Designing a minibinder for Branchiostoma nuclear transport factor 2

Target sequence: MNPQFDQVGRQFVEFYYKVFDENRSGLAPLYRQPSMMTFEGVQLIGAEAIMQKLIALPFQKVQHVVTTVDCQPMLDGGVLVMVVGQLKTDDDPPHGFSQTFVLKNDGSNWFIFSDLFRLVVHSV

Starting binder: SMTYKEKAELAKELLKELKESGKLDDETYELIVSAIFRVVEENKNSDRTEEKIEILIEAEIMEHYPSEEAKEVIKKIRGQ

A model of the two together, with the target as the first chain:
Amino acid sequence: MNPQFDQVGRQFVEFYYKVFDENRSGLAPLYRQPSMMTFEGVQLIGAEAIMQKLIALPFQKVQHVVTTVDCQPMLDGGVLVMVVGQLKTDDDPPHGFSQTFVLKNDGSNWFIFSDLFRLVVHSV
Amino acid sequence: SMTYKEKAELAKELLKELKESGKLDDETYELIVSAIFRVVEENKNSDRTEEKIEILIEAEIMEHYPSEEAKEVIKKIRGQ
């Protein structure tokens, strides 16, 4: 297990949402061929499909405000990261979100192996 | 332009008007106002930008009062 899992996960979250909010096409190097994203229940496999989804999201301006980050070490040296926060797109009211990452290291760089995203909305 | 603290005070005033008109019950009013000012207190020395703190204030309003009236409060504190 990676003894620096907490620092790795927290620094990753800071980097990820900074790039996402500024220019999300810059996230492409983080996704690889085996990467899988589940976005609101829709499964996407591979960097190309994942990046096509992110670029196609229907907003011009986006801000993530992270309120909780939890990290755990994995037996293989990976890092499990859970994120909770608020998401504002364009001039809409903010919505809650949760996002879970599994980070793996290829010997030199961290990359996203798994990415699970959910909006947290009020449905009554 | 208003600071996030000024926006929290304006939100409280607007929510009080909704309470007095019967559109918002007393218990929910107290919960929202408590939540808004907890965000203010928790962020008095934070690295978050004014805009991000405002987003957290708006989120507390929508969390406890998901309504068209709450969206109007949000528009007003944004100056819209």

All structures and binding outcomes here are computed predictions, and none has been measured in an assay.

1. How would binding shift if the binder took on I55M, L56E and E58M? Prediction: It would probably weaken greatly, so the starting design remains the parent, the best design so far. In the binder's third helix, Ile55 packs against target Gln63, Val65, Lys88 and Pro94, Leu56 against Val65, and Glu58 against Pro94. The mutant has no reliable bound pose. Putting a charge beside the nonpolar Val65 may be costly, but the changes cannot be judged separately.

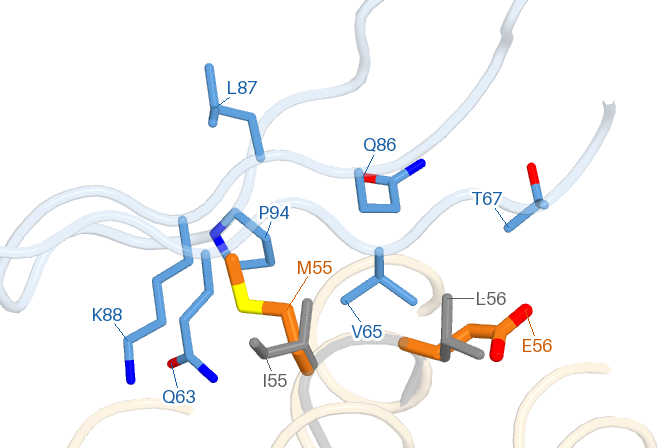
I55M and L56E overlaid on the parent's pose near target Gln63, Val65, Lys88 and Pro94, with old side chains gray, new ones orange and target residues blue. Only one of the repeated predictions is pictured each time, with dashes for its possible hydrogen bonds; some don't hold up in repeat predictions, and the text doesn't count them.

2. Can you tell whether E58Y, M62L and R78L damage the interface? Prediction: Yes, binding likely suffers badly. Binder Glu58 and Met62 lie against target Pro94 and Pro93, while Arg78, in the fourth helix, hydrogen-bonds to the backbone of target Asp91 and Asp92. Leucine removes a positive charge near target Lys88 but cannot make those bonds. No dependable pose emerges, and any of the changes could be responsible.

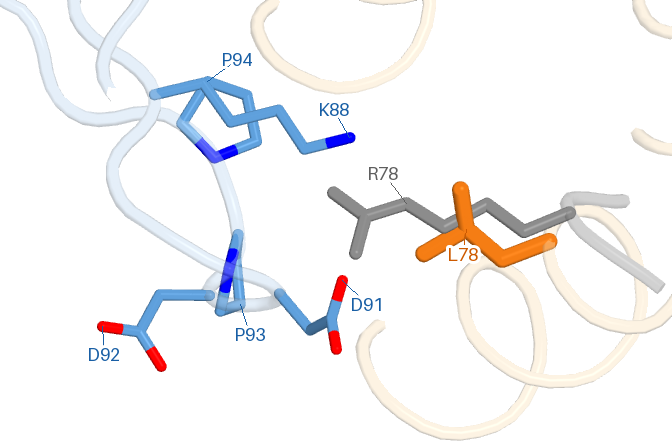
R78L overlaid on the parent's pose beside target Lys88, Asp91 and Asp92.

3. Is the binder improved by E58H? Prediction: It appears not; binding worsens sharply. Replacing the glutamate that rests on target Pro94 with a mostly neutral ring is enough to leave the pose uncertain. Its charge or its shape may matter.

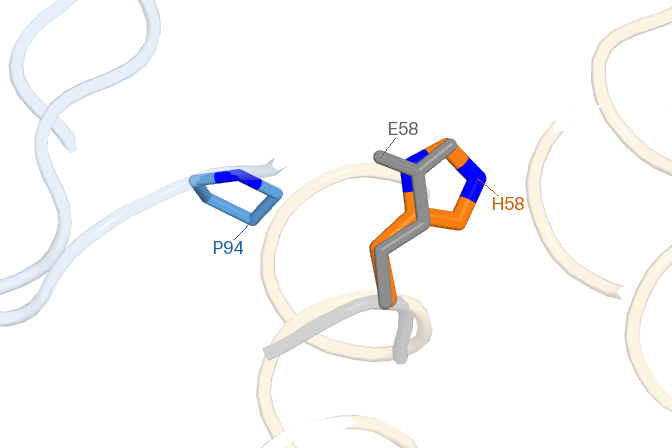
E58H beside target Pro94.

4. Could you say whether E58K is favourable for binding? Prediction: No, strongly unfavourable. Lysine has a flexible stem that could lie against target Pro94, yet no convincing complex forms. Target Lys88 is nearby, so an acid may suit this spot electrostatically, although the parent shows no salt bridge between them.

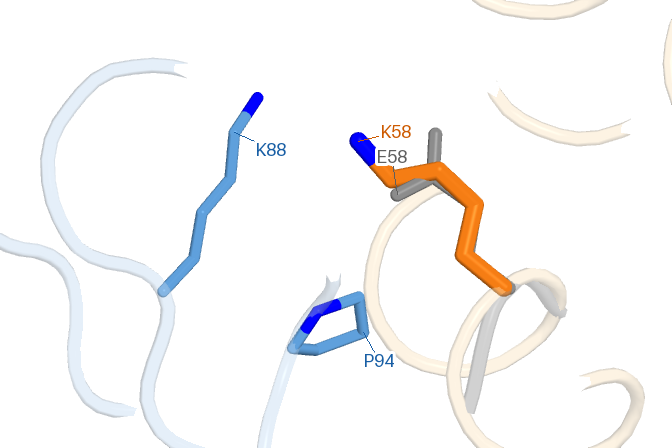
E58K overlaid on the parent's pose near target Lys88 and Pro94.

5. What would R48Q do to binding? Prediction: It would likely weaken it a great deal. From a binder loop, Arg48 hydrogen-bonds to the backbone of Val66 in a target strand. The shorter, uncharged glutamine only grazes target Val65 and Val66, suggesting that this bond is an anchor that needs arginine's reach.

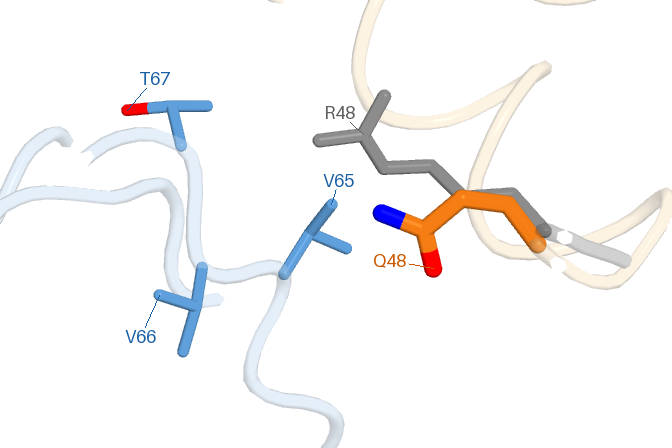
R48Q near target Val65, Val66 and Thr67.

6. Do E58Q, E63D and I74Y together harm the interface? Prediction: Yes, binding likely suffers heavily. Binder Gln58 still packs on target Pro94, but Asp63 loses the glutamate's hydrogen bond to target His122, and binder Pro66 loses contact with that histidine. In the fourth helix, Ile74 only brushed target Pro93, whereas Tyr74 packs against Lys88 and hydrogen-bonds to it and to the Asp91 backbone. Binder Arg78 trades its backbone bonds for a salt bridge with target Asp91. The new contacts apparently do not make up for what is lost.

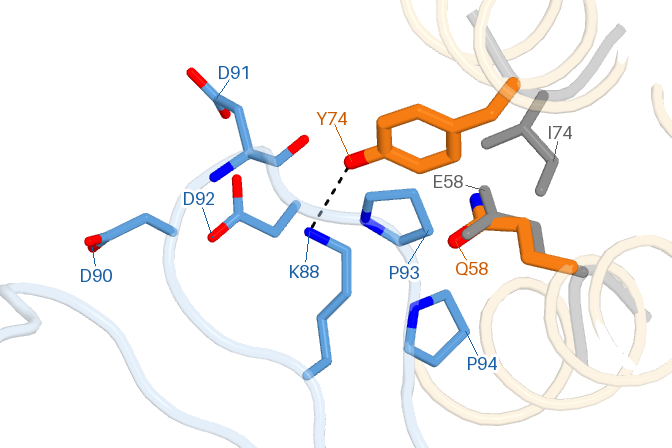
I74Y and E58Q near target Lys88, Asp91, Pro93 and Pro94.

7. Does E51M make this a better binder? Prediction: It appears not; binding is much worse. Glu51, in the third helix, makes only glancing contact with target Gln63, yet with methionine the binder has no trustworthy pose. So slight a contact does not explain the loss.

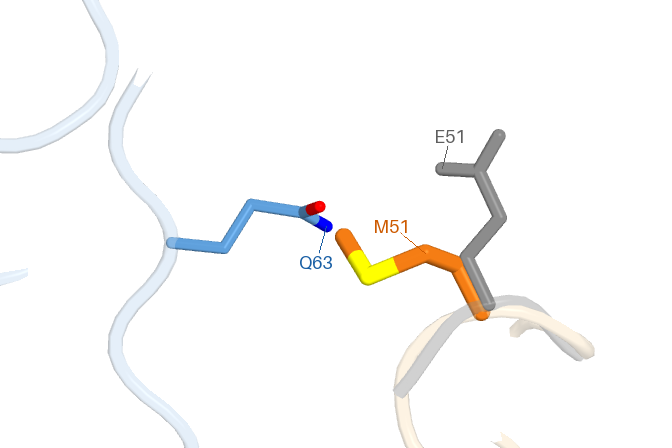
E51M overlaid on the parent's pose beside target Gln63.

8. Would you call L56F a favourable change? Prediction: No, it is very unfavourable. Phenylalanine keeps the leucine's packing on target Val65 and also reaches target Gln86. The contacts alone do not account for the decline, though a rigid ring may be too bulky against these strands.

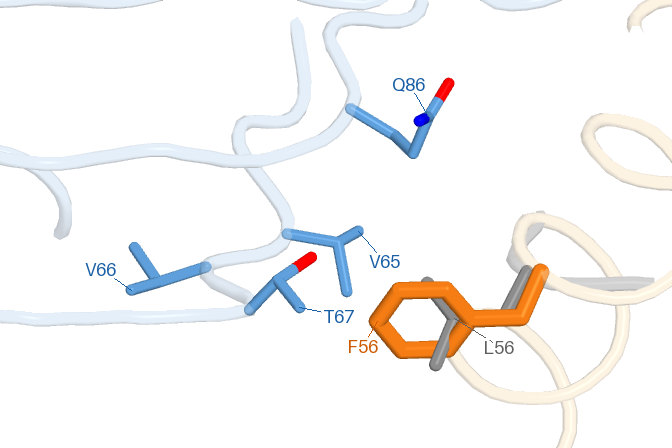
L56F near target Val65 and Gln86.

9. How would binding respond to E58M, E63Q and P66T? Prediction: It would likely fall steeply. Binder Glu63 and the loop residue Pro66 both pack on target His122, and the mutant alters both while removing the acid beside target Pro94. Its placement becomes uncertain. Position 58 is a suspect, given mutants 3 and 4, but is not isolated here.

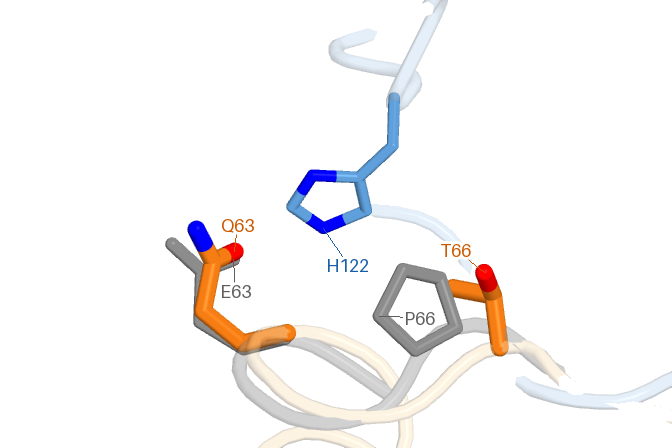
P66T and E63Q overlaid on the parent's pose near target His122.

10. Can you tell whether E63I damages the interface? Prediction: No, binding likely holds about level, and the parent is kept. Isoleucine gives up the glutamate's hydrogen bond and packing with target His122 and merely skims target Gln86. That hydrogen bond therefore seems dispensable.

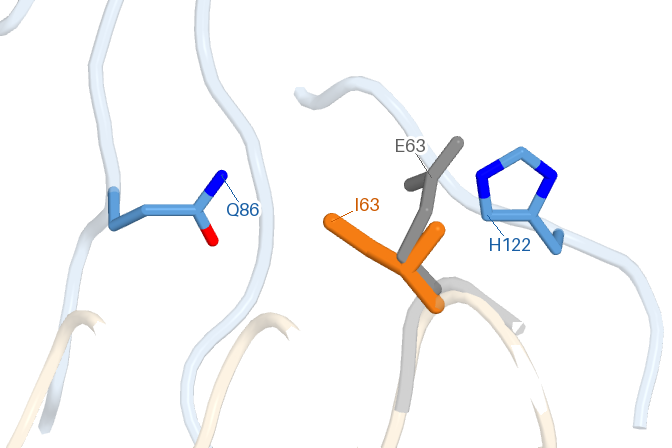
E63I near target Gln86 and His122.

11. Is the binder improved by R48V? Prediction: It appears not; binding worsens greatly. Valine's short, nonpolar side chain cannot hydrogen-bond to the backbone of target Val66, and no reliable pose is found. As with glutamine, losing the arginine's anchor is a plausible cause.

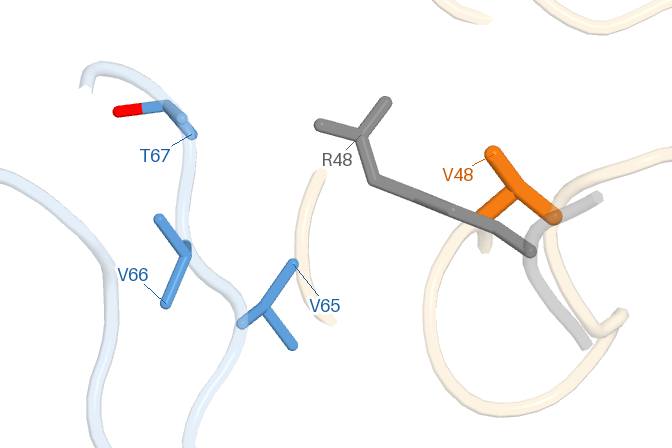
R48V near target Val65, Val66 and Thr67.

12. Could you say whether E63D alone is favourable for binding? Prediction: Yes, favourable, and this mutant becomes the parent. Aspartate keeps the negative charge on a shorter side chain, losing the hydrogen bond to target His122 and only lightly touching that residue and target Gln86. These contacts do not explain the gain. The same change was part of mutant 6, a reminder that a combination can hide a useful member.

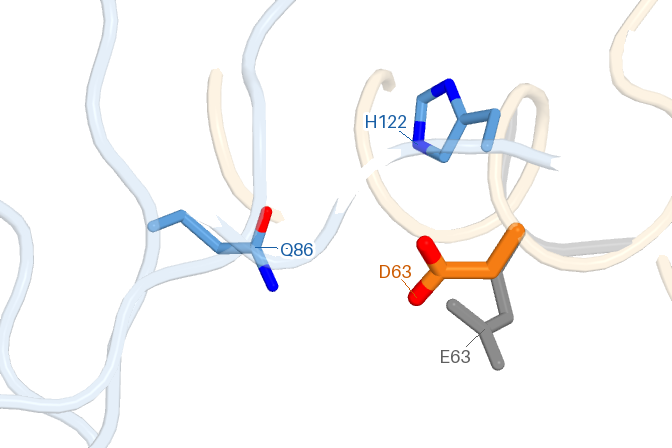
E63D near target Gln86 and His122.

13. How would binding shift if the parent took on I55H, M62I and R78Y? Prediction: It would probably weaken greatly, with no settled pose. Histidine brings a polar ring to where binder Ile55 nestles between the target's strands and Pro94. Isoleucine replaces the flexible methionine on target Pro93, and tyrosine replaces the arginine that bonds to the backbone of target Asp91 and Asp92. Each could contribute.

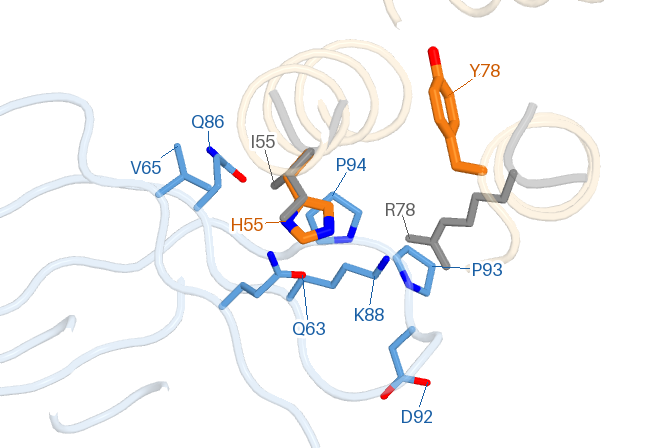
I55H and R78Y overlaid on the parent's pose near target Val65, Lys88, Asp92 and Pro94.

14. Would E58W, M62T and P66I hurt the interface? Prediction: Yes, binding likely suffers severely. Binder Trp58 packs on target Lys88 as well as Pro94, but Thr62 scarcely reaches Pro93, and Ile66 has no lasting target contact. The pose shifts, so that binder Lys71 leaves target Pro93 and Arg78 loses its backbone bonds. The added aromatic packing seems a poor trade for the hold on this target loop.

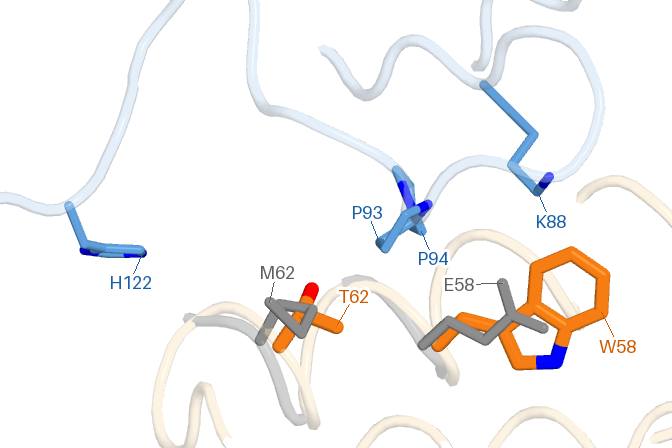
E58W and M62T near target Lys88, Pro93 and Pro94.

15. Does K52M improve the binder? Prediction: It appears not; little changes, and the parent stays. Lysine and methionine at this third-helix position both pack on target Val65. The contact probably uses the side chain's nonpolar stem and does not need a positive tip.

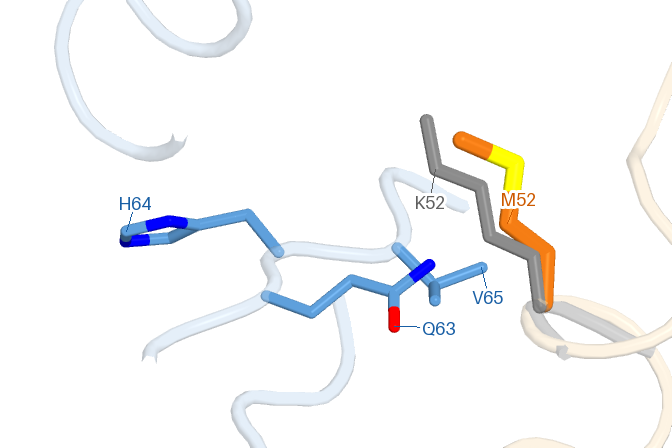
K52M near target Gln63, His64 and Val65.

16. Is A59P a favourable change for binding? Prediction: No, highly unfavourable. Binder Ala59 packs on target Gln86 from within the third helix. Proline lacks the backbone hydrogen that a helix needs, so it may distort the main binding surface, which would fit the lack of a credible pose.

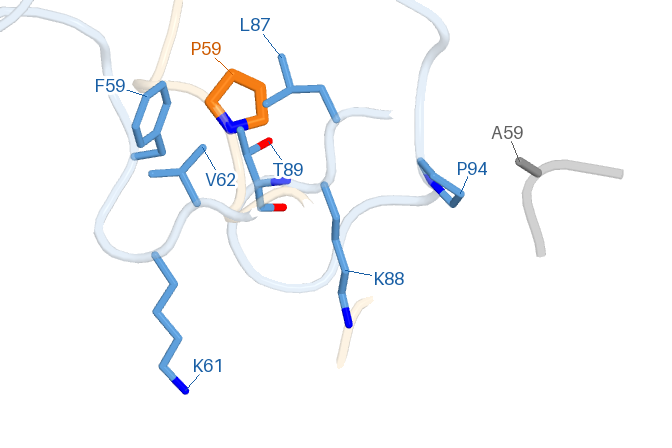
A59P overlaid on the parent's pose near target Leu87, Lys88 and Pro94.

17. What would K52E, A59G and M62Y do to binding? Prediction: They would probably strengthen it, and this mutant becomes the parent. Binder Glu52 still packs on target Val65. Gly59 only brushes target Gln86 and Pro94, while binder Leu56 now packs on Gln86. Tyr62 keeps the methionine's contact with target Pro93 and extends to His95. An aromatic ring suits proline and histidine neighbours, and glycine may let the helix settle closer, but no change can be credited alone.

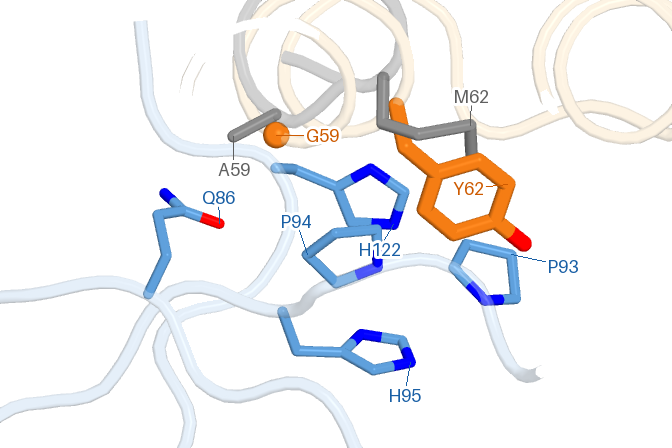
M62Y and A59G near target Gln86, Pro93, Pro94 and His95.

The best design overall is mutant 17, which carries K52E, A59G, M62Y and E63D. It is predicted to bind better than the starting design, with a confidently modelled interface.

Final binder: SMTYKEKAELAKELLKELKESGKLDDETYELIVSAIFRVVEENKNSDRTEEEIEILIEGEIYDHYPSEEAKEVIKKIRGQ

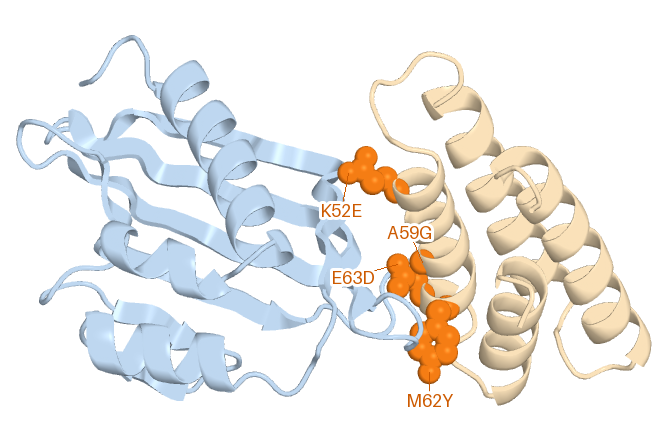
The final complex, with the target pale blue, the binder pale orange and the side chains that differ from the start as orange spheres.

For this target, the predictions favor a helix laid across the strand residues Gln63, Val65, Gln86 and Lys88 and the loop at Pro93 and Pro94. On the binder, they favor aliphatic Ile55 and Leu56 at the centre, with glutamate kept at 51 and 58. Arginines hold the target backbone on either side: Arg48 at Val66, and Arg78 at Asp91 and Asp92, though Arg78 and Ile55 are only ever changed alongside other residues. Binder Lys71 on target Pro93, Pro66 on His122 and His64 on Val124 complete the interface.

The predictions leave more freedom at binder position 52, where lysine, methionine and glutamate all pack on target Val65, and at 63, where aspartate does best. They favor Gly59 and Tyr62 as part of a set with Glu52. They disfavor replacing Arg48, Glu51 or Glu58, enlarging Leu56 to phenylalanine, putting proline at 59, and gaining new contacts at the expense of the backbone hydrogen bonds.